Researcher: The starting design is an 80-residue minibinder: NLSIDELIEILQELIEFLRNHARHSREAEDYIELSQEYIAEARGAGLSEAERRQLAIQLRAAIAVLRDFIEEELEAQQQQ

Its target is a bacteriophage protein: MQTETFSEYRSCAIRTVVTTEEDGRYTAAAIVADRDGETRTLGVEGNFAESDEARDRAMELAIAWIQQRSIVSERCVRHA

A model of the two together, with the target as the first chain:
């Protein structure tokens, strides 16, 4: 079973996906889209006892990725 | 769970460390400037509990990014 959330950070869209595994633990991923529409899928390592923990970890990973792109430029990186 | 004030303190310590050990890099200067912007955002007045939770995630992301950058800088110095 998967649960998704949608958020925005610094003009980049973030979708978190939390998956309930057969053992009742949770895994997570974040899909980040910048303002130019480029997407990146970021997988969270490991698994978690709580779905909220998995979601927050995916959000943290997405925000870190966006922050690093801000260092490279004042905008999300784009491709041609 | 660390409070916003505790997260800010950690980030400020990392900024100070970076200034003392990596001052000649434009990238380091950009990380410092961006981290100070994150601190200013987190010190905003009138924050709801939901806003504080999101800002804590943002600060944790910034701490992780800066730690990774410092580690890479120190490794690069050791290769000389």
């Amino acid at each position: 079973m998967q649960t998704e959330t949608f958020s925005e950070y610094r003009s980049c869209a973030i979708r978190t996906v939390v998956t309930t595994e057969e053992d009742g633990r949770y895994t997570a991923a974040a899909i980040v889209a910048d303002r130019d529409g480029e997407t990146r899928t970021l997988g969270v390592e490991g698994n978690f006892a709580e779905s909220d923990e998995a979601r927050d970890r995916a959000m943290e990973l997405a925000i870190a990725w966006i922050q690093q792109r801000s260092i490279v430029s004042e905008r999300c990186v784009r491709h041609a | 769970n660390l409070s916003i004030d505790e997260l800010i303190e950690i980030l400020q310590e990392l900024i100070e460390f970076l200034r003392n050990h990596a001052r000649h890099s434009r990238e380091a200067e950009d990380y410092i400037e961006l981290s100070q912007e994150y601190i200013a955002e987190a010190r905003g007045a009138g924050l709801s509990e939901a806003e504080r939770r999101q800002l804590a995630i943002q600060l944790r992301a910034a701490i992780a990014v800066l730690r990774d950058f410092i580690e890479e800088e120190l490794e690069a110095q050791q290769q000389q």

How do they fit together?

Modeller: Every structure and binding outcome here comes from prediction, not measurement. The binder's third helix lays Ile57, Gln58, Ala61 and Val65 along a helical stretch of the target, from Asp56 to Gln68. Binder Ala62 makes a backbone hydrogen bond with target Gln67. On the binder's second helix, Asp30, Tyr31 and Leu34 gather around target Ile71. Salt bridges join binder Glu41 to target Arg10, and binder Arg53 to target Asp56.

Researcher: Does changing the binder's arginine 53 to tyrosine, isoleucine 57 to histidine and alanine 62 to threonine make it stick better?

Modeller: No, predicted binding is far worse, and the candidate cannot be placed reliably. Tyrosine cannot keep the salt bridge to target Asp56, and histidine may fit poorly where Ile57 meets target Asp56, Met59 and Glu60. The three effects cannot be separated.

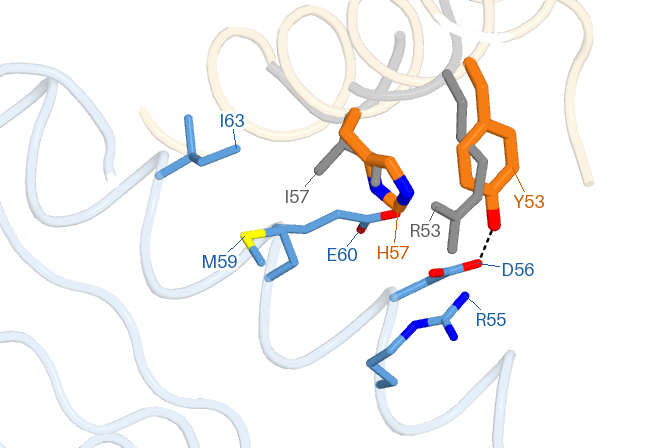
Isoleucine 57 to histidine and arginine 53 to tyrosine, with old side chains gray, new ones orange, and target residues, including Asp56, Met59 and Glu60, blue. The close-ups each come from a single predicted structure, whose polar contacts are dashed; the text counts only contacts that most of the models share.

Researcher: Would valine 65 to glutamine give a stronger or weaker candidate?

Modeller: Far weaker, by prediction, with no dependable placement. Valine rests against target Ala64 and Gln68, where a longer, polar side chain probably fits less well.

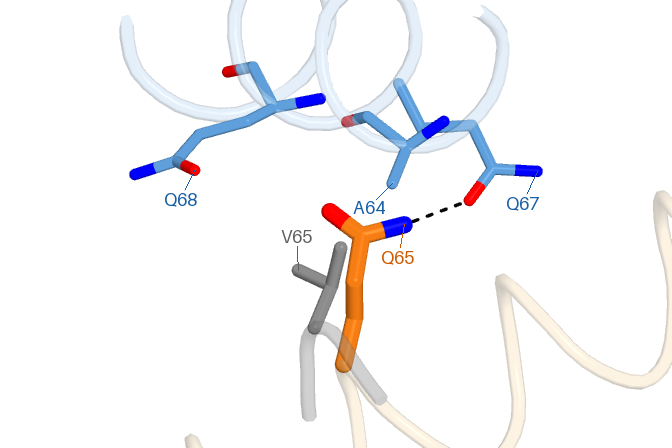
Valine 65 to glutamine, beside target Ala64, Gln67 and Gln68.

Researcher: Suppose I claim that glutamate 37 to tyrosine with alanine 61 to lysine makes a better binder. Do you agree?

Modeller: I disagree; it is predicted to bind far worse, and its position is uncertain. Binder Glu37 only grazes target Arg10, whereas Ala61 sits against target Ile63 and Ala64. Crowding by lysine is the likelier cause, though it is not isolated.

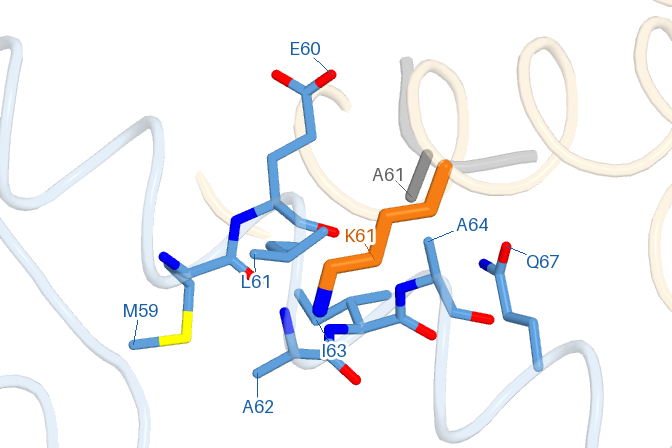
Alanine 61 to lysine, overlaid on the earlier pose near target Ile63 and Ala64.

Researcher: Which way does binding move with leucine 34 to isoleucine, glutamine 58 to phenylalanine and alanine 62 to isoleucine?

Modeller: Sharply downward in the prediction. The original residues meet target Ile71, Tyr9, Ile63 and Gln67. Extra bulk or branching may spoil that fit, but there is no trustworthy arrangement to check.

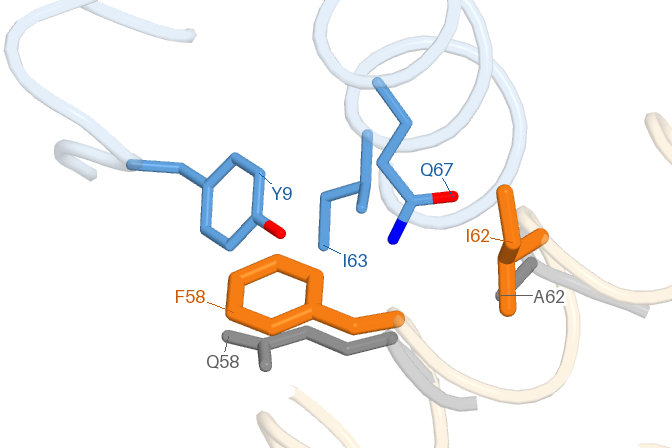
Glutamine 58 to phenylalanine and alanine 62 to isoleucine, overlaid on the earlier pose near target Tyr9, Ile63 and Gln67.

Researcher: Does leucine 34 to glutamine with alanine 76 to glutamate make the association less stable?

Modeller: No, it is predicted to become far more stable, and this becomes the working design. Gln34 touches target Ile71 as leucine does, and position 76 has no lasting contact either way. Binder Arg53 is no longer near the like-charged target Arg55, but the contacts do not explain so large a gain.

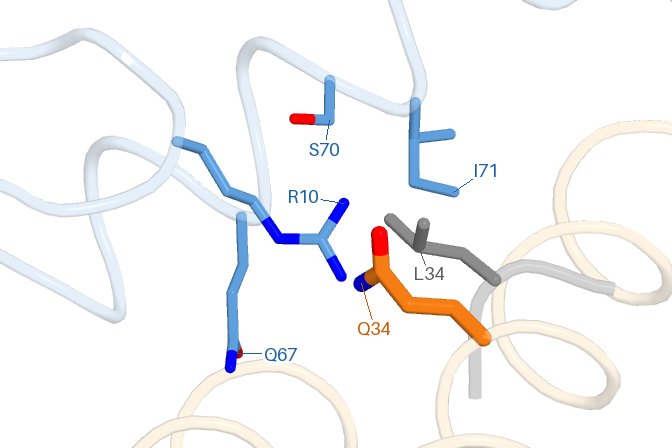
Leucine 34 to glutamine, among target Arg10, Gln67 and Ile71.

Researcher: Does aspartate 30 to glutamine make that design stick better?

Modeller: No, predicted binding stays roughly where it is, so aspartate remains. The binder shifts, but either residue leans on target Ile71, suggesting the charge matters little.

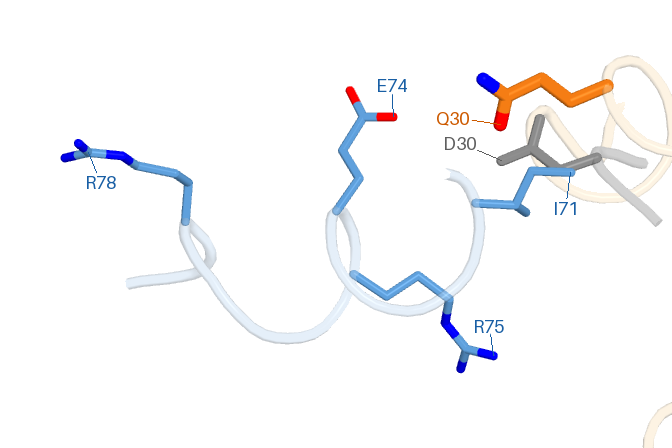
Aspartate 30 to glutamine, near target Ile71, Glu74 and Arg75.

Researcher: Would tyrosine 38 to isoleucine be stronger or weaker?

Modeller: Stronger, the prediction suggests, and it is carried forward. Tyrosine lies against target Gln67, while isoleucine only brushes that residue and target Tyr9. Binder Gln34 now reaches Gln67, and binder Gln58 trades a hydrogen bond to Tyr9 for contact with target Ile63. The smaller residue may let its neighbours settle, although binder Arg53 again approaches target Arg55.

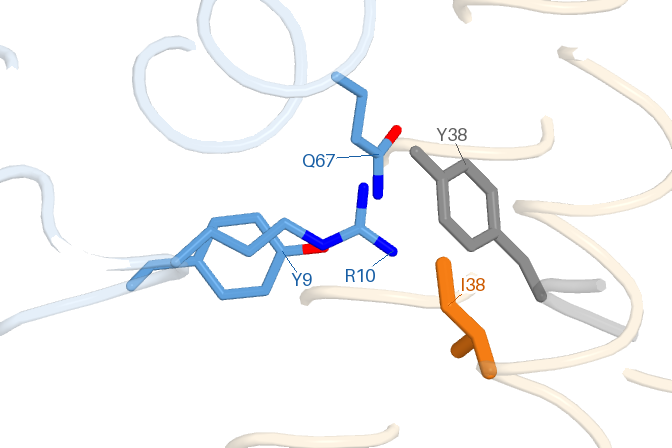
Tyrosine 38 to isoleucine, beside target Tyr9, Arg10 and Gln67.

Researcher: Arginine 53 to threonine with alanine 61 to glutamate makes a better binder: agree or disagree?

Modeller: Disagree; modelled binding is far worse, with no clear docking position. Threonine gives up the salt bridge to target Asp56, and glutamate may force bulk and charge against target Ile63 and Ala64.

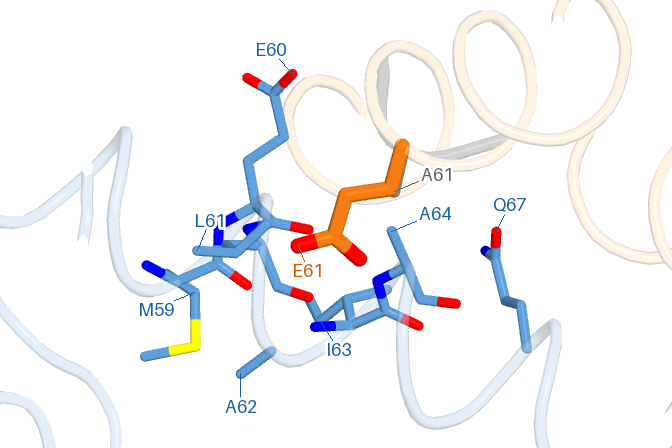
Alanine 61 to glutamate, overlaid on the earlier pose near target Glu60, Ile63 and Ala64.

Researcher: What direction does binding take with alanine 61 to phenylalanine and aspartate 68 to threonine?

Modeller: Steeply downward, as computed, and the placement is unreliable. Binder Asp68 hardly meets target Gln68, so suspicion falls on position 61, where even a hydrophobic ring may find no room beside target Ile63 and Ala64.

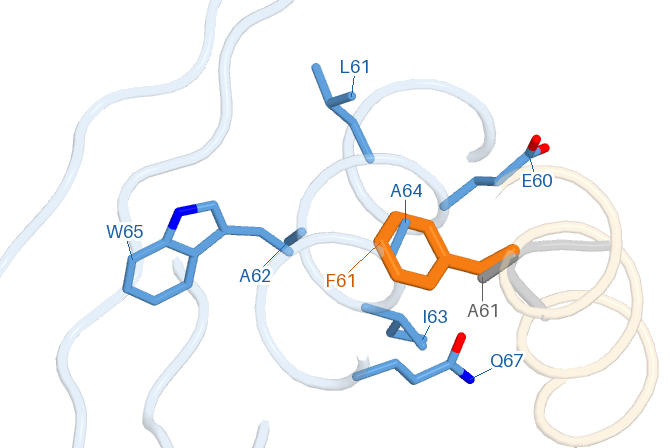
Alanine 61 to phenylalanine, overlaid on the earlier pose near target Ile63, Ala64 and Gln67.

Researcher: Does glutamine 58 to glutamate destabilize the association?

Modeller: No, predicted stability is about the same, and glutamine stays. The similarly shaped glutamate preserves contact with target Tyr9 and Ile63, and the backbone hydrogen bond with target Gln67.

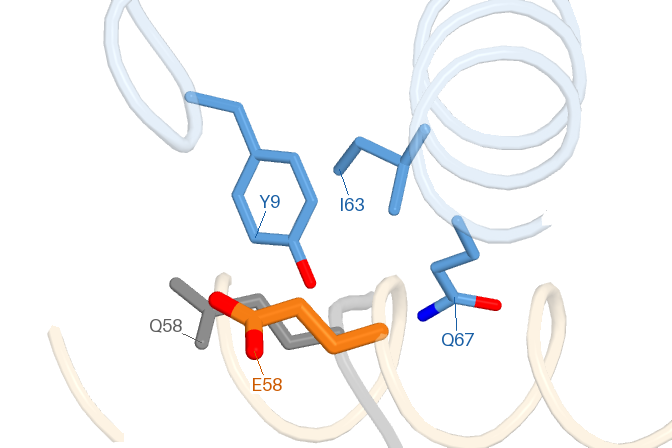
Glutamine 58 to glutamate, beside target Tyr9, Ile63 and Gln67.

Researcher: Do aspartate 30 to tryptophan, tyrosine 31 to serine and alanine 62 to serine help it stick?

Modeller: No, computed binding is far worse. Trp30 lies against target Ser70 and Ile71, but Ser31 keeps little of tyrosine's contact with Ile71. Target Gln67 also loses its backbone hydrogen bond with binder position 62 and its contact with binder Gln34. Those losses plausibly outweigh anything tryptophan adds.

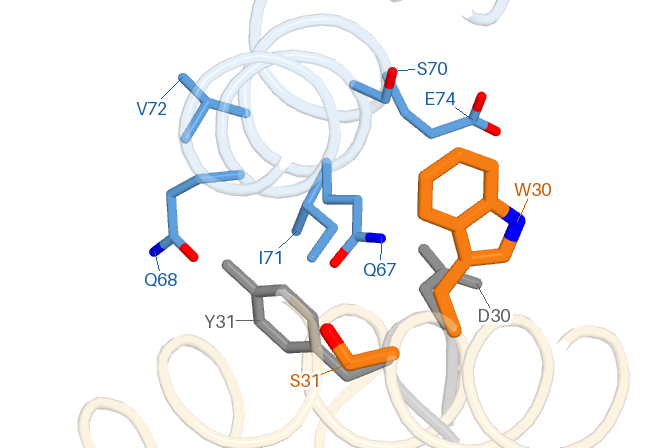
Aspartate 30 to tryptophan and tyrosine 31 to serine, near target Gln67, Ser70 and Ile71.

Researcher: Is tyrosine 31 to tryptophan a stronger or weaker candidate?

Modeller: Weaker, it seems from the prediction. The larger ring keeps target Ile71 and adds target Gln67 and Gln68, but binder Arg53 loses its salt bridge to target Asp56. Accommodating the ring may disturb the interface elsewhere.

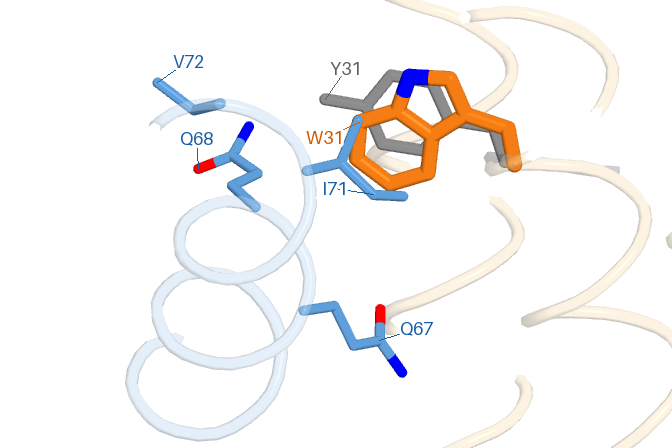
Tyrosine 31 to tryptophan, beside target Gln67, Gln68 and Ile71.

Researcher: Would you agree that aspartate 30 to glycine, glutamine 54 to phenylalanine and alanine 64 to arginine make a better binder?

Modeller: I agree; predicted binding improves, and all three enter the working design. Phe54 covers target Tyr9, Met59 and Ile63, a largely hydrophobic patch that glutamine only skims. Unlike alanine, Arg64 reaches the target, forming a salt bridge with its Glu60 and touching its Leu61, though near its like-charged Arg57. Gly30 removes a negative charge near target Glu74 but gives up most contact with target Ile71, and binder Val65 loses target Gln68. Any of the three could contribute.

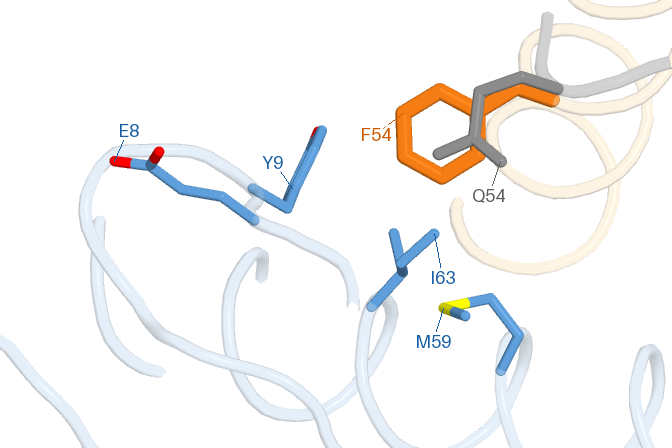
Glutamine 54 to phenylalanine, beside target Tyr9, Met59 and Ile63.

Researcher: Which way does binding go with tyrosine 31 to isoleucine and isoleucine 57 to tryptophan?

Modeller: Far downward in the prediction, leaving no credible bound arrangement. Isoleucine may not replace the ring against target Gln68 and Ile71, and tryptophan may be too large beside target Asp56, Met59 and Glu60.

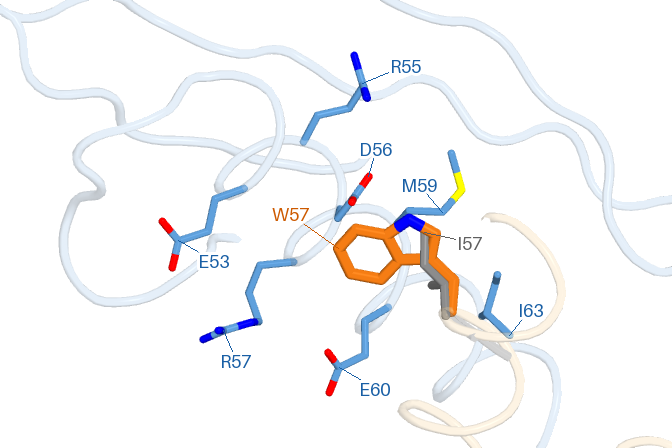
Isoleucine 57 to tryptophan, overlaid on the earlier pose near target Asp56, Met59 and Glu60.

Researcher: Do glutamine 34 to tryptophan, glutamine 58 to serine and valine 65 to tyrosine make the association less stable?

Modeller: Yes, far less stable as modelled, and the new contacts are uncertain. In the working design, Gln34 hydrogen-bonds to target Arg10 and touches target Gln67 and Ile71. Tryptophan could disrupt that, serine may fall short of target Tyr9 and Ile63, and tyrosine may crowd target Ala64.

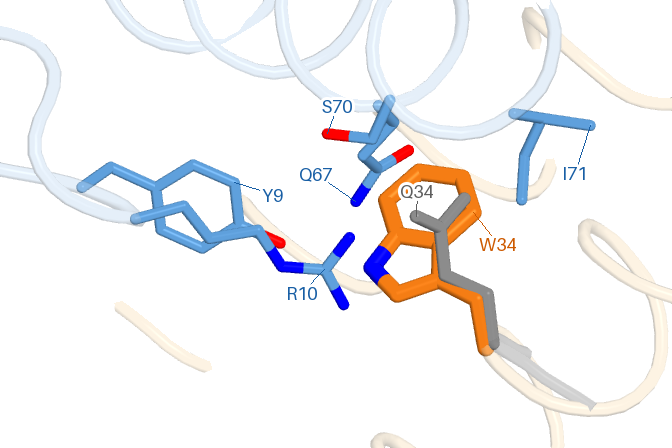
Glutamine 34 to tryptophan, overlaid on the earlier pose near target Arg10, Gln67 and Ile71.

Researcher: Does glycine 30 to alanine make it stick better?

Modeller: No, expected binding is roughly unchanged, so glycine stays. Alanine restores fuller contact with target Ile71, which apparently adds little from this position.

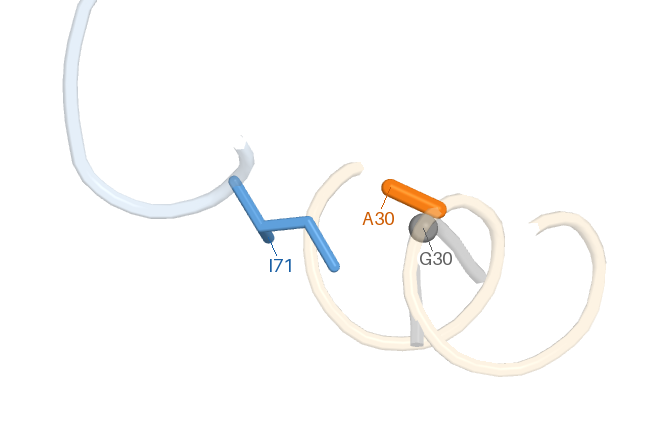
Glycine 30 to alanine, beside target Ile71.

Researcher: Would arginine 53 to methionine, isoleucine 57 to glutamate and glutamine 58 to glycine be stronger or weaker?

Modeller: Far weaker, by prediction, without a reliable placement. Arg53 has no persistent contact in the working design, so the other substitutions are likelier causes. Glutamate would put negative charge beside target Asp56 and Glu60, while glycine removes the side chain meeting target Tyr9 and Ile63 and may loosen the helix.

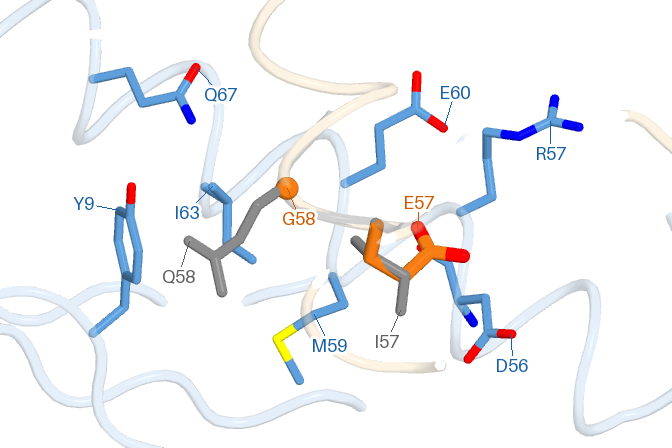
Isoleucine 57 to glutamate and glutamine 58 to glycine, overlaid on the earlier pose near target Tyr9, Asp56, Glu60 and Ile63.

Researcher: Glutamine 58 to glutamate improves the present working design: agree or disagree?

Modeller: Disagree; predicted binding is about equal, and glutamine is retained. Glutamate keeps the backbone hydrogen bond with target Gln67 and gains a hydrogen bond to target Tyr9. However, it loses target Ile63, and binder Phe54 loses target Met59, so the changes may cancel.

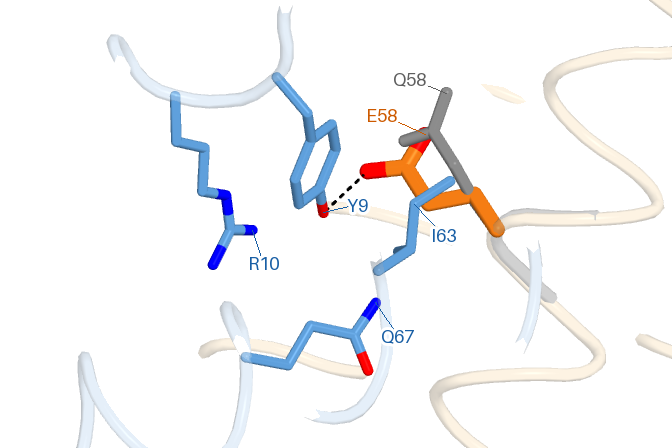
Glutamine 58 to glutamate, among target Tyr9, Arg10, Ile63 and Gln67.

Researcher: Which design comes out best overall?

Modeller: The one combining leucine 34 to glutamine, alanine 76 to glutamate, tyrosine 38 to isoleucine, aspartate 30 to glycine, glutamine 54 to phenylalanine and alanine 64 to arginine. It is predicted to bind far better than the start, with a confidently modelled interface. Its sequence is: NLSIDELIEILQELIEFLRNHARHSREAEGYIEQSQEIIAEARGAGLSEAERRFLAIQLRAAIRVLRDFIEEELEEQQQQ

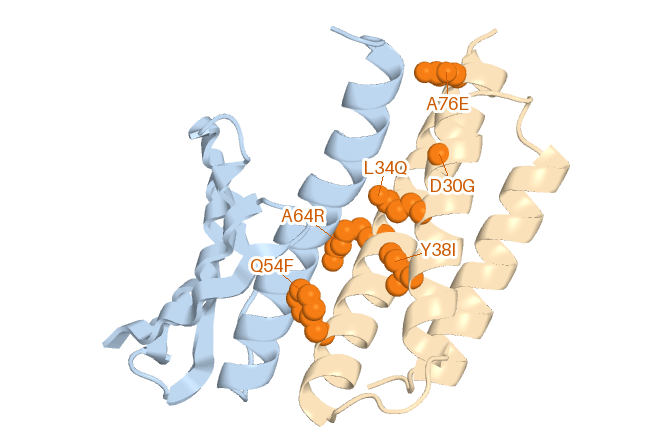
The final complex, with the target pale blue, the binder pale orange and side chains that differ from the start as orange spheres.

Researcher: What does this target want from a binder?

Modeller: The predictions favor a close-fitting third helix: hydrophobic Ile57 against target Met59, little Ala61 and compact Val65 against target Ala64, and Ala62 with its backbone hydrogen bond to target Gln67. Position 58 accepts glutamine or glutamate beside target Tyr9. Around this core, they favor aromatic Phe54 on the hydrophobic patch and Arg64 opposite target Glu60, although neither is assessed alone.

On the second helix, they favor Tyr31 against target Ile71, polar Gln34 near target Arg10 and Gln67, and isoleucine over tyrosine at 38. Gln34 shares its credit with Glu76, and position 30 tolerates several residues.

They disfavor glutamine at binder position 65 and tryptophan at 31. Every candidate that enlarges Ala61 or Ala62, or replaces Ile57, is also predicted to bind far worse. Those substitutions always come with others, but the cautious choice is to preserve that core and seek new contacts around it.